# Reshaping a minibinder for a GON domain-containing protein

The target was a GON domain-containing protein from unclassified Euryarchaeota, possibly a single domain of it.

Target sequence: MRMSLKAVLDEREIDPVLAGVCGIYCGTCEVYRAWVAQDRERLLEIAGARGVPVDRVLCTGCRMPGNFCFVGACPIRSCAESKGLAFCADCPEFPCAKIERAVEVAPGRVAVVQNGSRIRAIGWYAWLREQDARWRCPACHAKVAARDAACRTCGTVLGIP

Starting minibinder, 67 residues: NKEKEFEENIEDVIEMILIIYISQIKFLMQLKMSKDPKQIKEIIKYNIKELKKDTKILKELMKKALQ

Predicted starting complex, target first:
């Protein structure tokens, strides 16, 4: 019986690490997915495309103790921690200037205001279930990233949201 | 052969301990992320069930390693 950390992550019904502090859904992030899967080939592709060494292409998720983010320290995460908030969406200033700037400059954060509003409305658990269902290949039900043109498991061409 | 089998059994114990440890960290995350008492109770029920399954597996692996 050989179980790996990857298998554990894939078996759990809901993974709270996928619900970023700022409102990002990590289940569609190419860096997070590649790092969690220990997909060396994919990590090399990402590193090449971004012009960085492959050993800098890692992301633990922002809720993990001792977390690491490939872009360095995150002022948004630090702000939420200093206020004792689980989500920026719980802050009375949301969406604040930091969040609005992140939406403008970080492609992975384009939906965080919408996500924060949804999290407020239905809670993080139900929101994660919606995100999990949304980001699945219609043919084989494998998880897909937000910018995948085709399912990396079965090759089915994916519609662009 | 017997030494290799023991080493593999210990690797399985280590891996299962890591799984339980990470699962408890995620349990803590779930509790900190939730405000609704009904949701908190469901989170507790879910994590008790998972922990019972995981500790049963760990006990079996530990017994095998002690043989």
């Amino acid at each position: 019986m050989r179980m790996s950390l990857k298998a554990v992550l894939d078996e759990r019904e809901i993974d709270p690490v996928l619900a970023g502090v700022c409102g990002i859904y990590c289940g569609t992030c190419e860096v997070y997915r590649a790092w969690v899967a220990q997909d060396r080939e994919r990590l090399l592709e990402i590193a090449g495309a971004r012009g960085v060494p492959v050993d800098r292409v890692l992301c633990t998720g922002c809720r993990m103790p001792g977390n690491f983010c490939f872009v360095g320290a995150c002022p948004i995460r630090s702000c939420a921690e200093s206020k004792g908030l689980a989500f920026c969406a719980d802050c009375p200033e949301f969406p604040c200037a930091k969040i609005e700037r992140a939406v403008e400059v970080a492609p992975g954060r384009v939906a965080v205001v919408q996500n924060g509003s949804r999290i407020r409305a239905i809670g993080w658990y139900a929101w994660l279930r919606e995100q999990d269902a949304r980001w699945r290949c219609p043919a084989c039900h494998a998880k897909v990233a937000a910018r995948d043109a085709a399912c990396r498991t079965c090759g089915t061409v994916l519609g662009i949201p | 052969n017997k030494e290799k089998e023991f080493e593999e059994n210990i690797e399985d114990v280590i891996e299962m301990i890591l799984i339980i440890y990470i699962s408890q960290i995620k349990f803590l995350m779930q509790l900190k992320m939730s405000k609704d008492p009904k949701q908190i109770k469901e989170i507790i029920k879910y994590n008790i069930k998972e922990l019972k399954k995981d500790t049963k597996i760990l006990k079996e692996l530990m017994k095998k390693a002690l043989q």

The target's site combined a hydrophobic helix face (L5, V8, L9), a largely charged loop (R12 to D15) leading into P16 and V17, and a patch around the aromatics F87, W124 and Y125. The binder met it with two helices and their connecting loop. Every structure and binding outcome described here was computed, not measured. Each candidate carried replacements in the binder and was compared with the baseline, the best design up to that point.

## The target's N-terminus

The first candidate, D12E, lengthened an aspartate that formed a salt bridge with target R2. The predicted verdict was neutral for binding, and the baseline stayed. Glutamate kept the bridge and also lay against R2, apparently an equivalent way of pairing the charges.

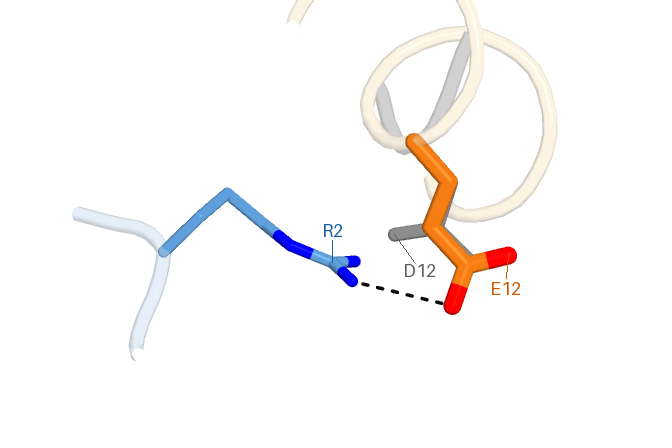
D12E beside target R2, with the old binder laid onto the new pose, the old side chain gray, the new one orange and the target's residue blue. Here and below, any dashes link polar atoms that lie close in one sampled model; only those that persist from model to model count as bonds in the text.

D12A removed the charge from that same partner of target R2. The expected result was no change in binding, so aspartate was retained. Alanine made no lasting contact, while binder E15 took up a salt bridge with R2. A nearby acid may have compensated, making the original bridge dispensable.

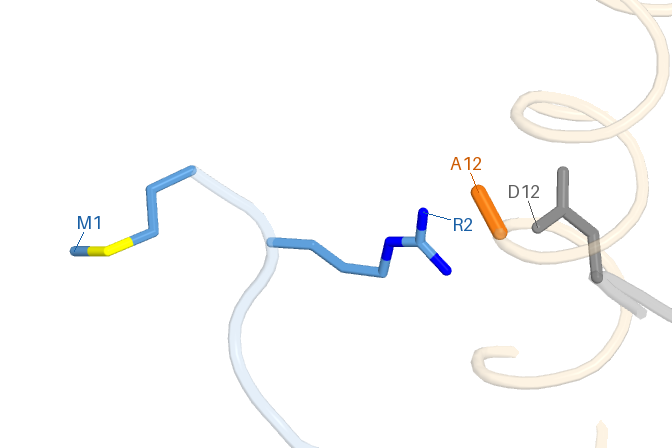
D12A with target M1 and R2.

## Around the target's P16

K26R replaced a lysine that rested on target D15, P16 and V17 and formed a salt bridge with D15. In the computational screen it was predicted to weaken binding, and was dropped. No reliable bound arrangement emerged, so contacts could not explain the loss, though positive charge alone seemed insufficient.

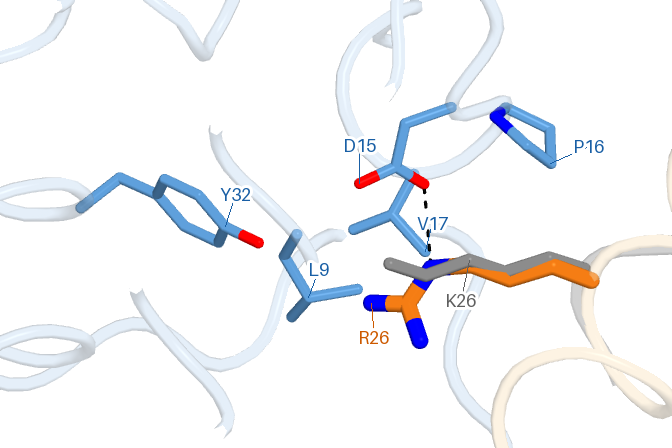
K26R with target L9, D15, P16, V17 and Y32.

M33L altered a methionine nestled among target P16, R63, F87 and W124, with a backbone hydrogen bond to W124. The modelled binder bound worse, and methionine stayed. The complex could not be placed with confidence. Possibly branched leucine failed to follow the path of the longer, flexible methionine.

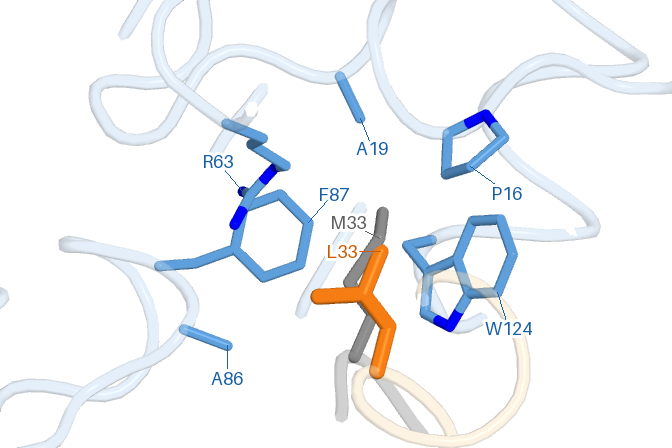
M33L among target P16, R63, F87 and W124.

M29H put a polar ring where methionine had touched target P16, V17, R63 and M64. Engineered into the baseline, it loosened predicted binding and was discarded. Here too the pose was uncertain, so a mismatch between histidine and this largely nonpolar surface remained only a guess.

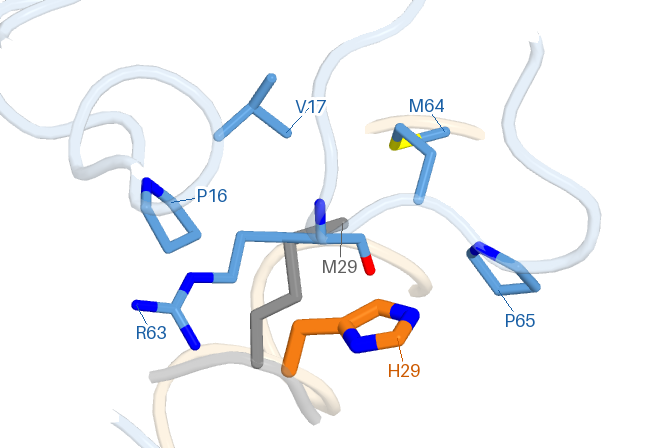
M29H with target P16, V17, R63, M64 and P65.

## The target's W124 and Y125 and their neighbours

Q39E gave a negative charge to a second-helix glutamine that leaned on target Y125. The computed verdict was strongly stabilizing for binding, and this candidate became the baseline.

The glutamate hydrogen-bonded to the backbone of target W124 and Y125 and lay against G123 and Y125. Binder E42 and I43 also gained contact with Y125. Backbone NH groups at the start of a helix lack their usual partners, and the helix dipole is positive there. The carboxylate probably capped this end of the target helix better than a neutral amide could.

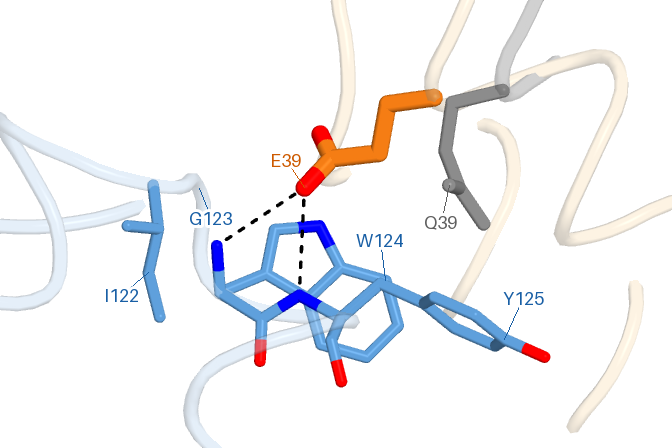
Q39E beside target I122, G123, W124 and Y125.

Y46F removed the hydroxyl from a tyrosine that, in this baseline, hydrogen-bonded to the backbone of target E13 and I14 and touched I14 and Y125. The expected result was weaker binding, so tyrosine remained. Phenylalanine preserved the packing but lost the hydrogen bonds, suggesting that the hydroxyl helped fasten the binder to the target loop.

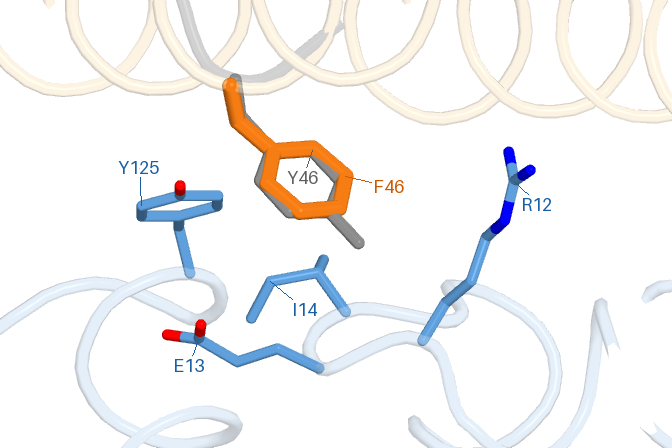
Y46F with target R12, E13, I14 and Y125.

Q30M exchanged a glutamine lying against target P16 and W124 for methionine. The screen predicted stronger binding, and the replacement was carried forward. Methionine kept those contacts and reached target I14, while binder E39 gained a further hydrogen bond to W124. A flexible nonpolar chain likely suited these hydrophobic neighbours better than an amide that made no hydrogen bond to them.

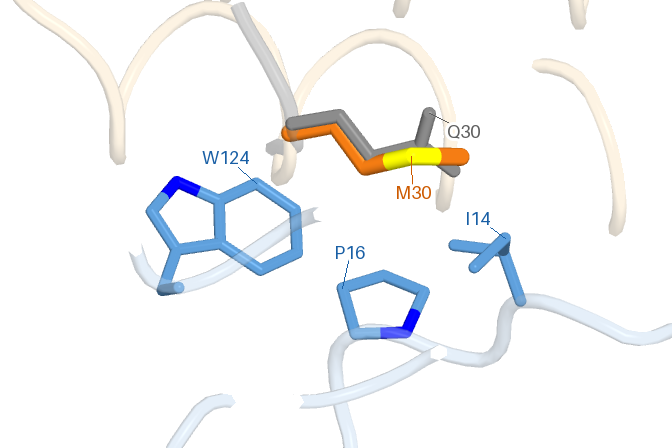
Q30M among target I14, P16 and W124.

## Along the binder's two helices

The next candidate combined I19L and M33Y. The isoleucine had touched target L5 and V8, and the methionine had sat among target P16, R63, A86, F87 and W124. Together the replacements made the modelled binder bind worse, and neither was kept.

Leucine shifted to target V8 and L9, while tyrosine lost P16 and the backbone hydrogen bond to W124. A poor fit at binder position 33 would agree with the M33L result, but the two effects could not be separated.

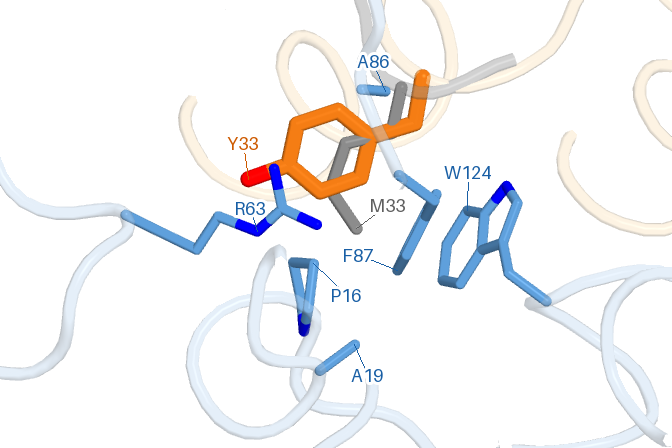
M33Y among target P16, R63, A86, F87 and W124.

D12I and D54Y removed two acids, the first then hydrogen-bonded to the backbone of target M3 and the second paired with target R12. Built into the baseline, they left predicted binding about the same and were not adopted. Isoleucine settled against target R2, and tyrosine against target V8. New packing may have offset the lost polar contacts.

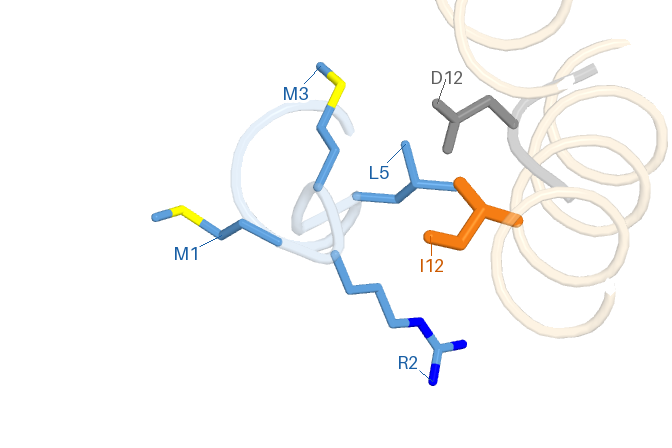
D12I with target M1, R2, M3 and L5.

I22L moved the branch point of a side chain that touched target L5 and L9. The predicted verdict was neutral, leaving the baseline in place. Leucine held no consistent contact with the target, which suggested that packing from this position contributed little.

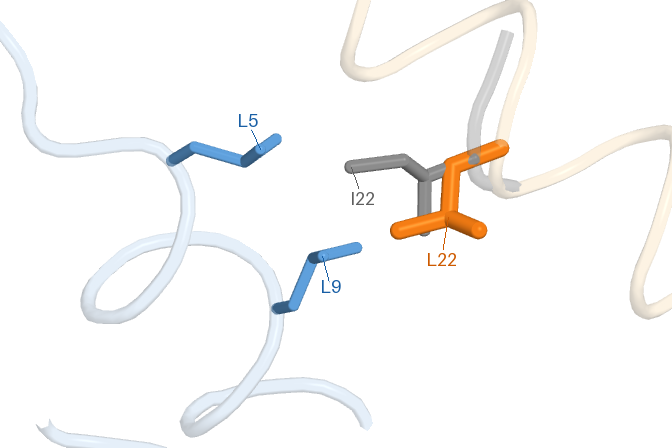
I22L with target L5 and L9.

## The target's charged loop

M16Q and E50Y came together. The methionine had only grazed target M3, and the glutamate had formed a salt bridge with target R12. The expected result was an improvement in binding, and both entered the baseline.

Glutamine made no lasting contact. Tyrosine lay against target R12 and hydrogen-bonded to target E13, which binder Y46 now also packed against. An aromatic ring can rest along an arginine, and removing an acid may have eased repulsion from E13. That made E50Y a plausible contributor, although no candidate tested it alone.

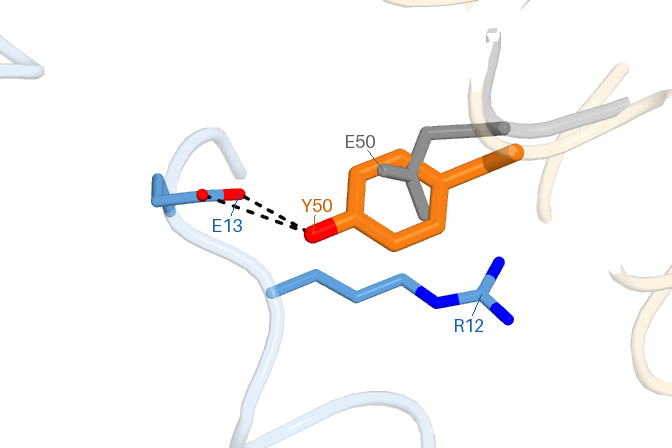
E50Y beside target R12 and E13.

Y46N shortened the tyrosine that lay against target E13 and I14 and hydrogen-bonded to their backbone. In the screen it was predicted to weaken binding greatly, and was rejected.

Asparagine bonded to target Y125 instead, and E13 also lost its salt bridge with binder K49 and its hydrogen bond with binder Y50. Taken with Y46F, this implied that the position needed both a hydrogen-bonding group and a ring to carry it as far as the loop.

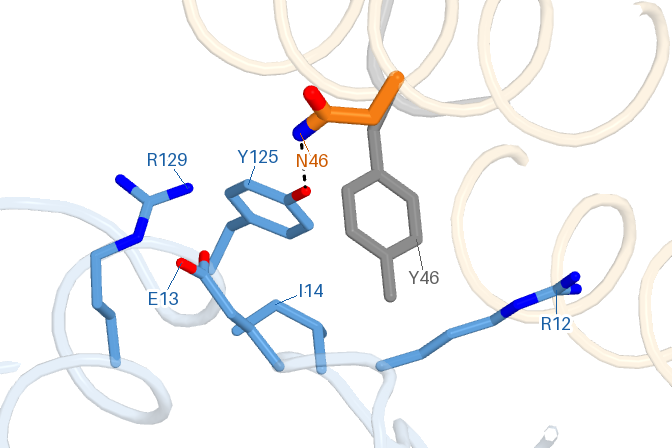
Y46N with target R12, E13, I14, Y125 and R129.

## The binder's loop and the helices flanking it

D36K reversed the charge of a loop aspartate that had no persistent target contact. The modelled binder bound far worse, so aspartate stayed. Lysine only brushed target R120, and binder E39 lost a hydrogen bond to target W124. These small changes did not fully explain so large a loss. Repulsion from R120 or a disturbed binder loop may have contributed.

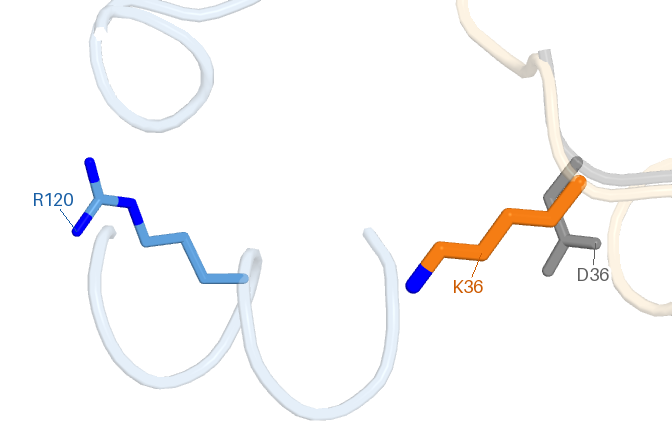
D36K with target R120.

I22V trimmed the isoleucine resting on target L5 and L9. Introduced into the baseline, it preserved predicted binding and was not carried forward. Valine kept only L9, while target L5 gained contact with binder E15 and lost it with binder L18. As with leucine, the position seemed tolerant of a different aliphatic shape.

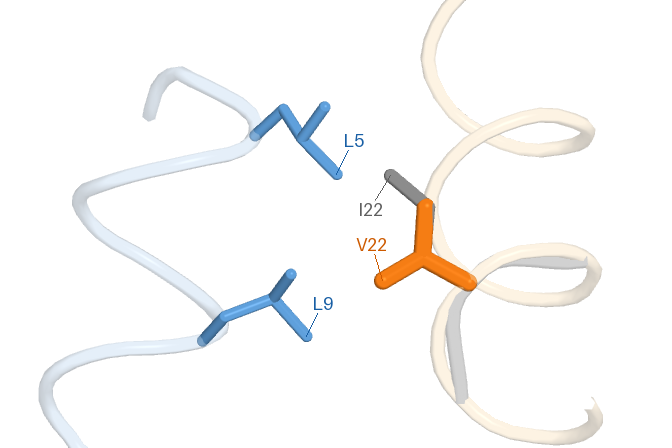
I22V with target L5 and L9.

E11L and M29L replaced a glutamate without a steady target partner and a methionine touching target P16 and V17. The computed verdict was neutral, and the baseline was unchanged. Binder L11 found no regular partner either, and L29 retained only P16. Set beside M29H, this hinted that nonpolar character mattered more than exact shape at position 29, though leucine was not tested alone.

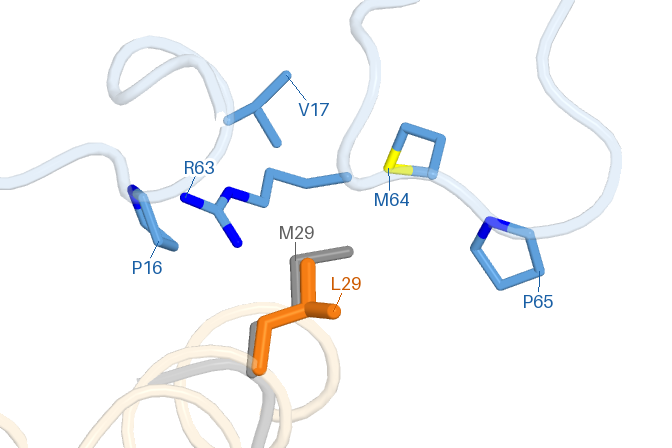
M29L with target P16, V17, R63, M64 and P65.

I43T put a smaller, polar residue in place of an isoleucine lying against target W124 and Y125. The expected result was weaker binding, and isoleucine was kept. Threonine scarcely reached either aromatic, and binder E39 lost its hold on Y125 and a hydrogen bond to W124. The isoleucine's bulk probably both covered the rings and steadied the neighbouring glutamate.

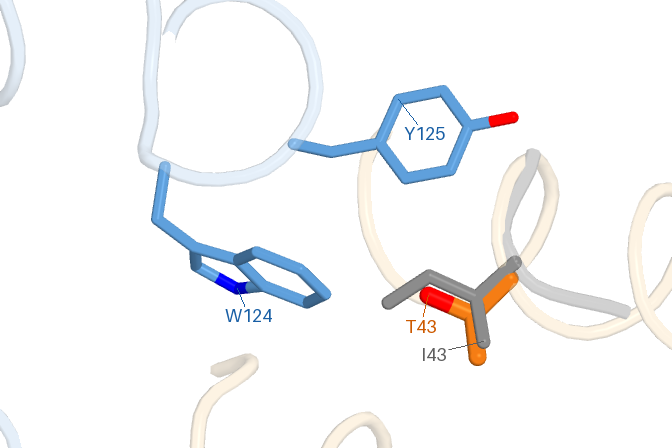
I43T beside target W124 and Y125.

## The whole interface

The best design overall carried M16Q, Q30M, Q39E and E50Y. It was predicted to bind far better than the starting minibinder, and its interface was modelled with confidence.

Final sequence: NKEKEFEENIEDVIEQILIIYISQIKFLMMLKMSKDPKEIKEIIKYNIKYLKKDTKILKELMKKALQ

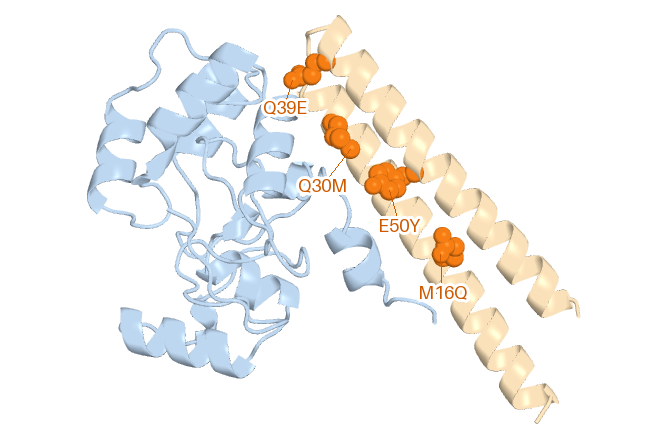
The final complex, with the target pale blue, the binder pale orange and the side chains that differ from the start as orange spheres.

The predictions favored a binder that hydrogen-bonded to the target's backbone in two regions. Glutamate at binder position 39, the largest gain, met the helix start at target W124 and Y125. Tyrosine at position 46 held target E13 and I14, where neither phenylalanine nor asparagine could substitute. Tyrosine at position 50, against target R12 and E13, was favored in company with glutamine at 16.

Around target P16 and W124, the models preferred nonpolar side chains: methionine at binder positions 30 and 33, isoleucine at 43, and methionine or possibly leucine at 29. They also favored keeping lysine at 26, opposite target D15, and aspartate at 36 in the binder's loop. Binder positions 12 and 22 accepted every alternative tried, with no predicted gain.

The choices the predictions argued against were arginine at 26, histidine at 29, leucine and perhaps tyrosine at 33, threonine at 43, phenylalanine at 46 and, most strongly, lysine at 36 and asparagine at 46.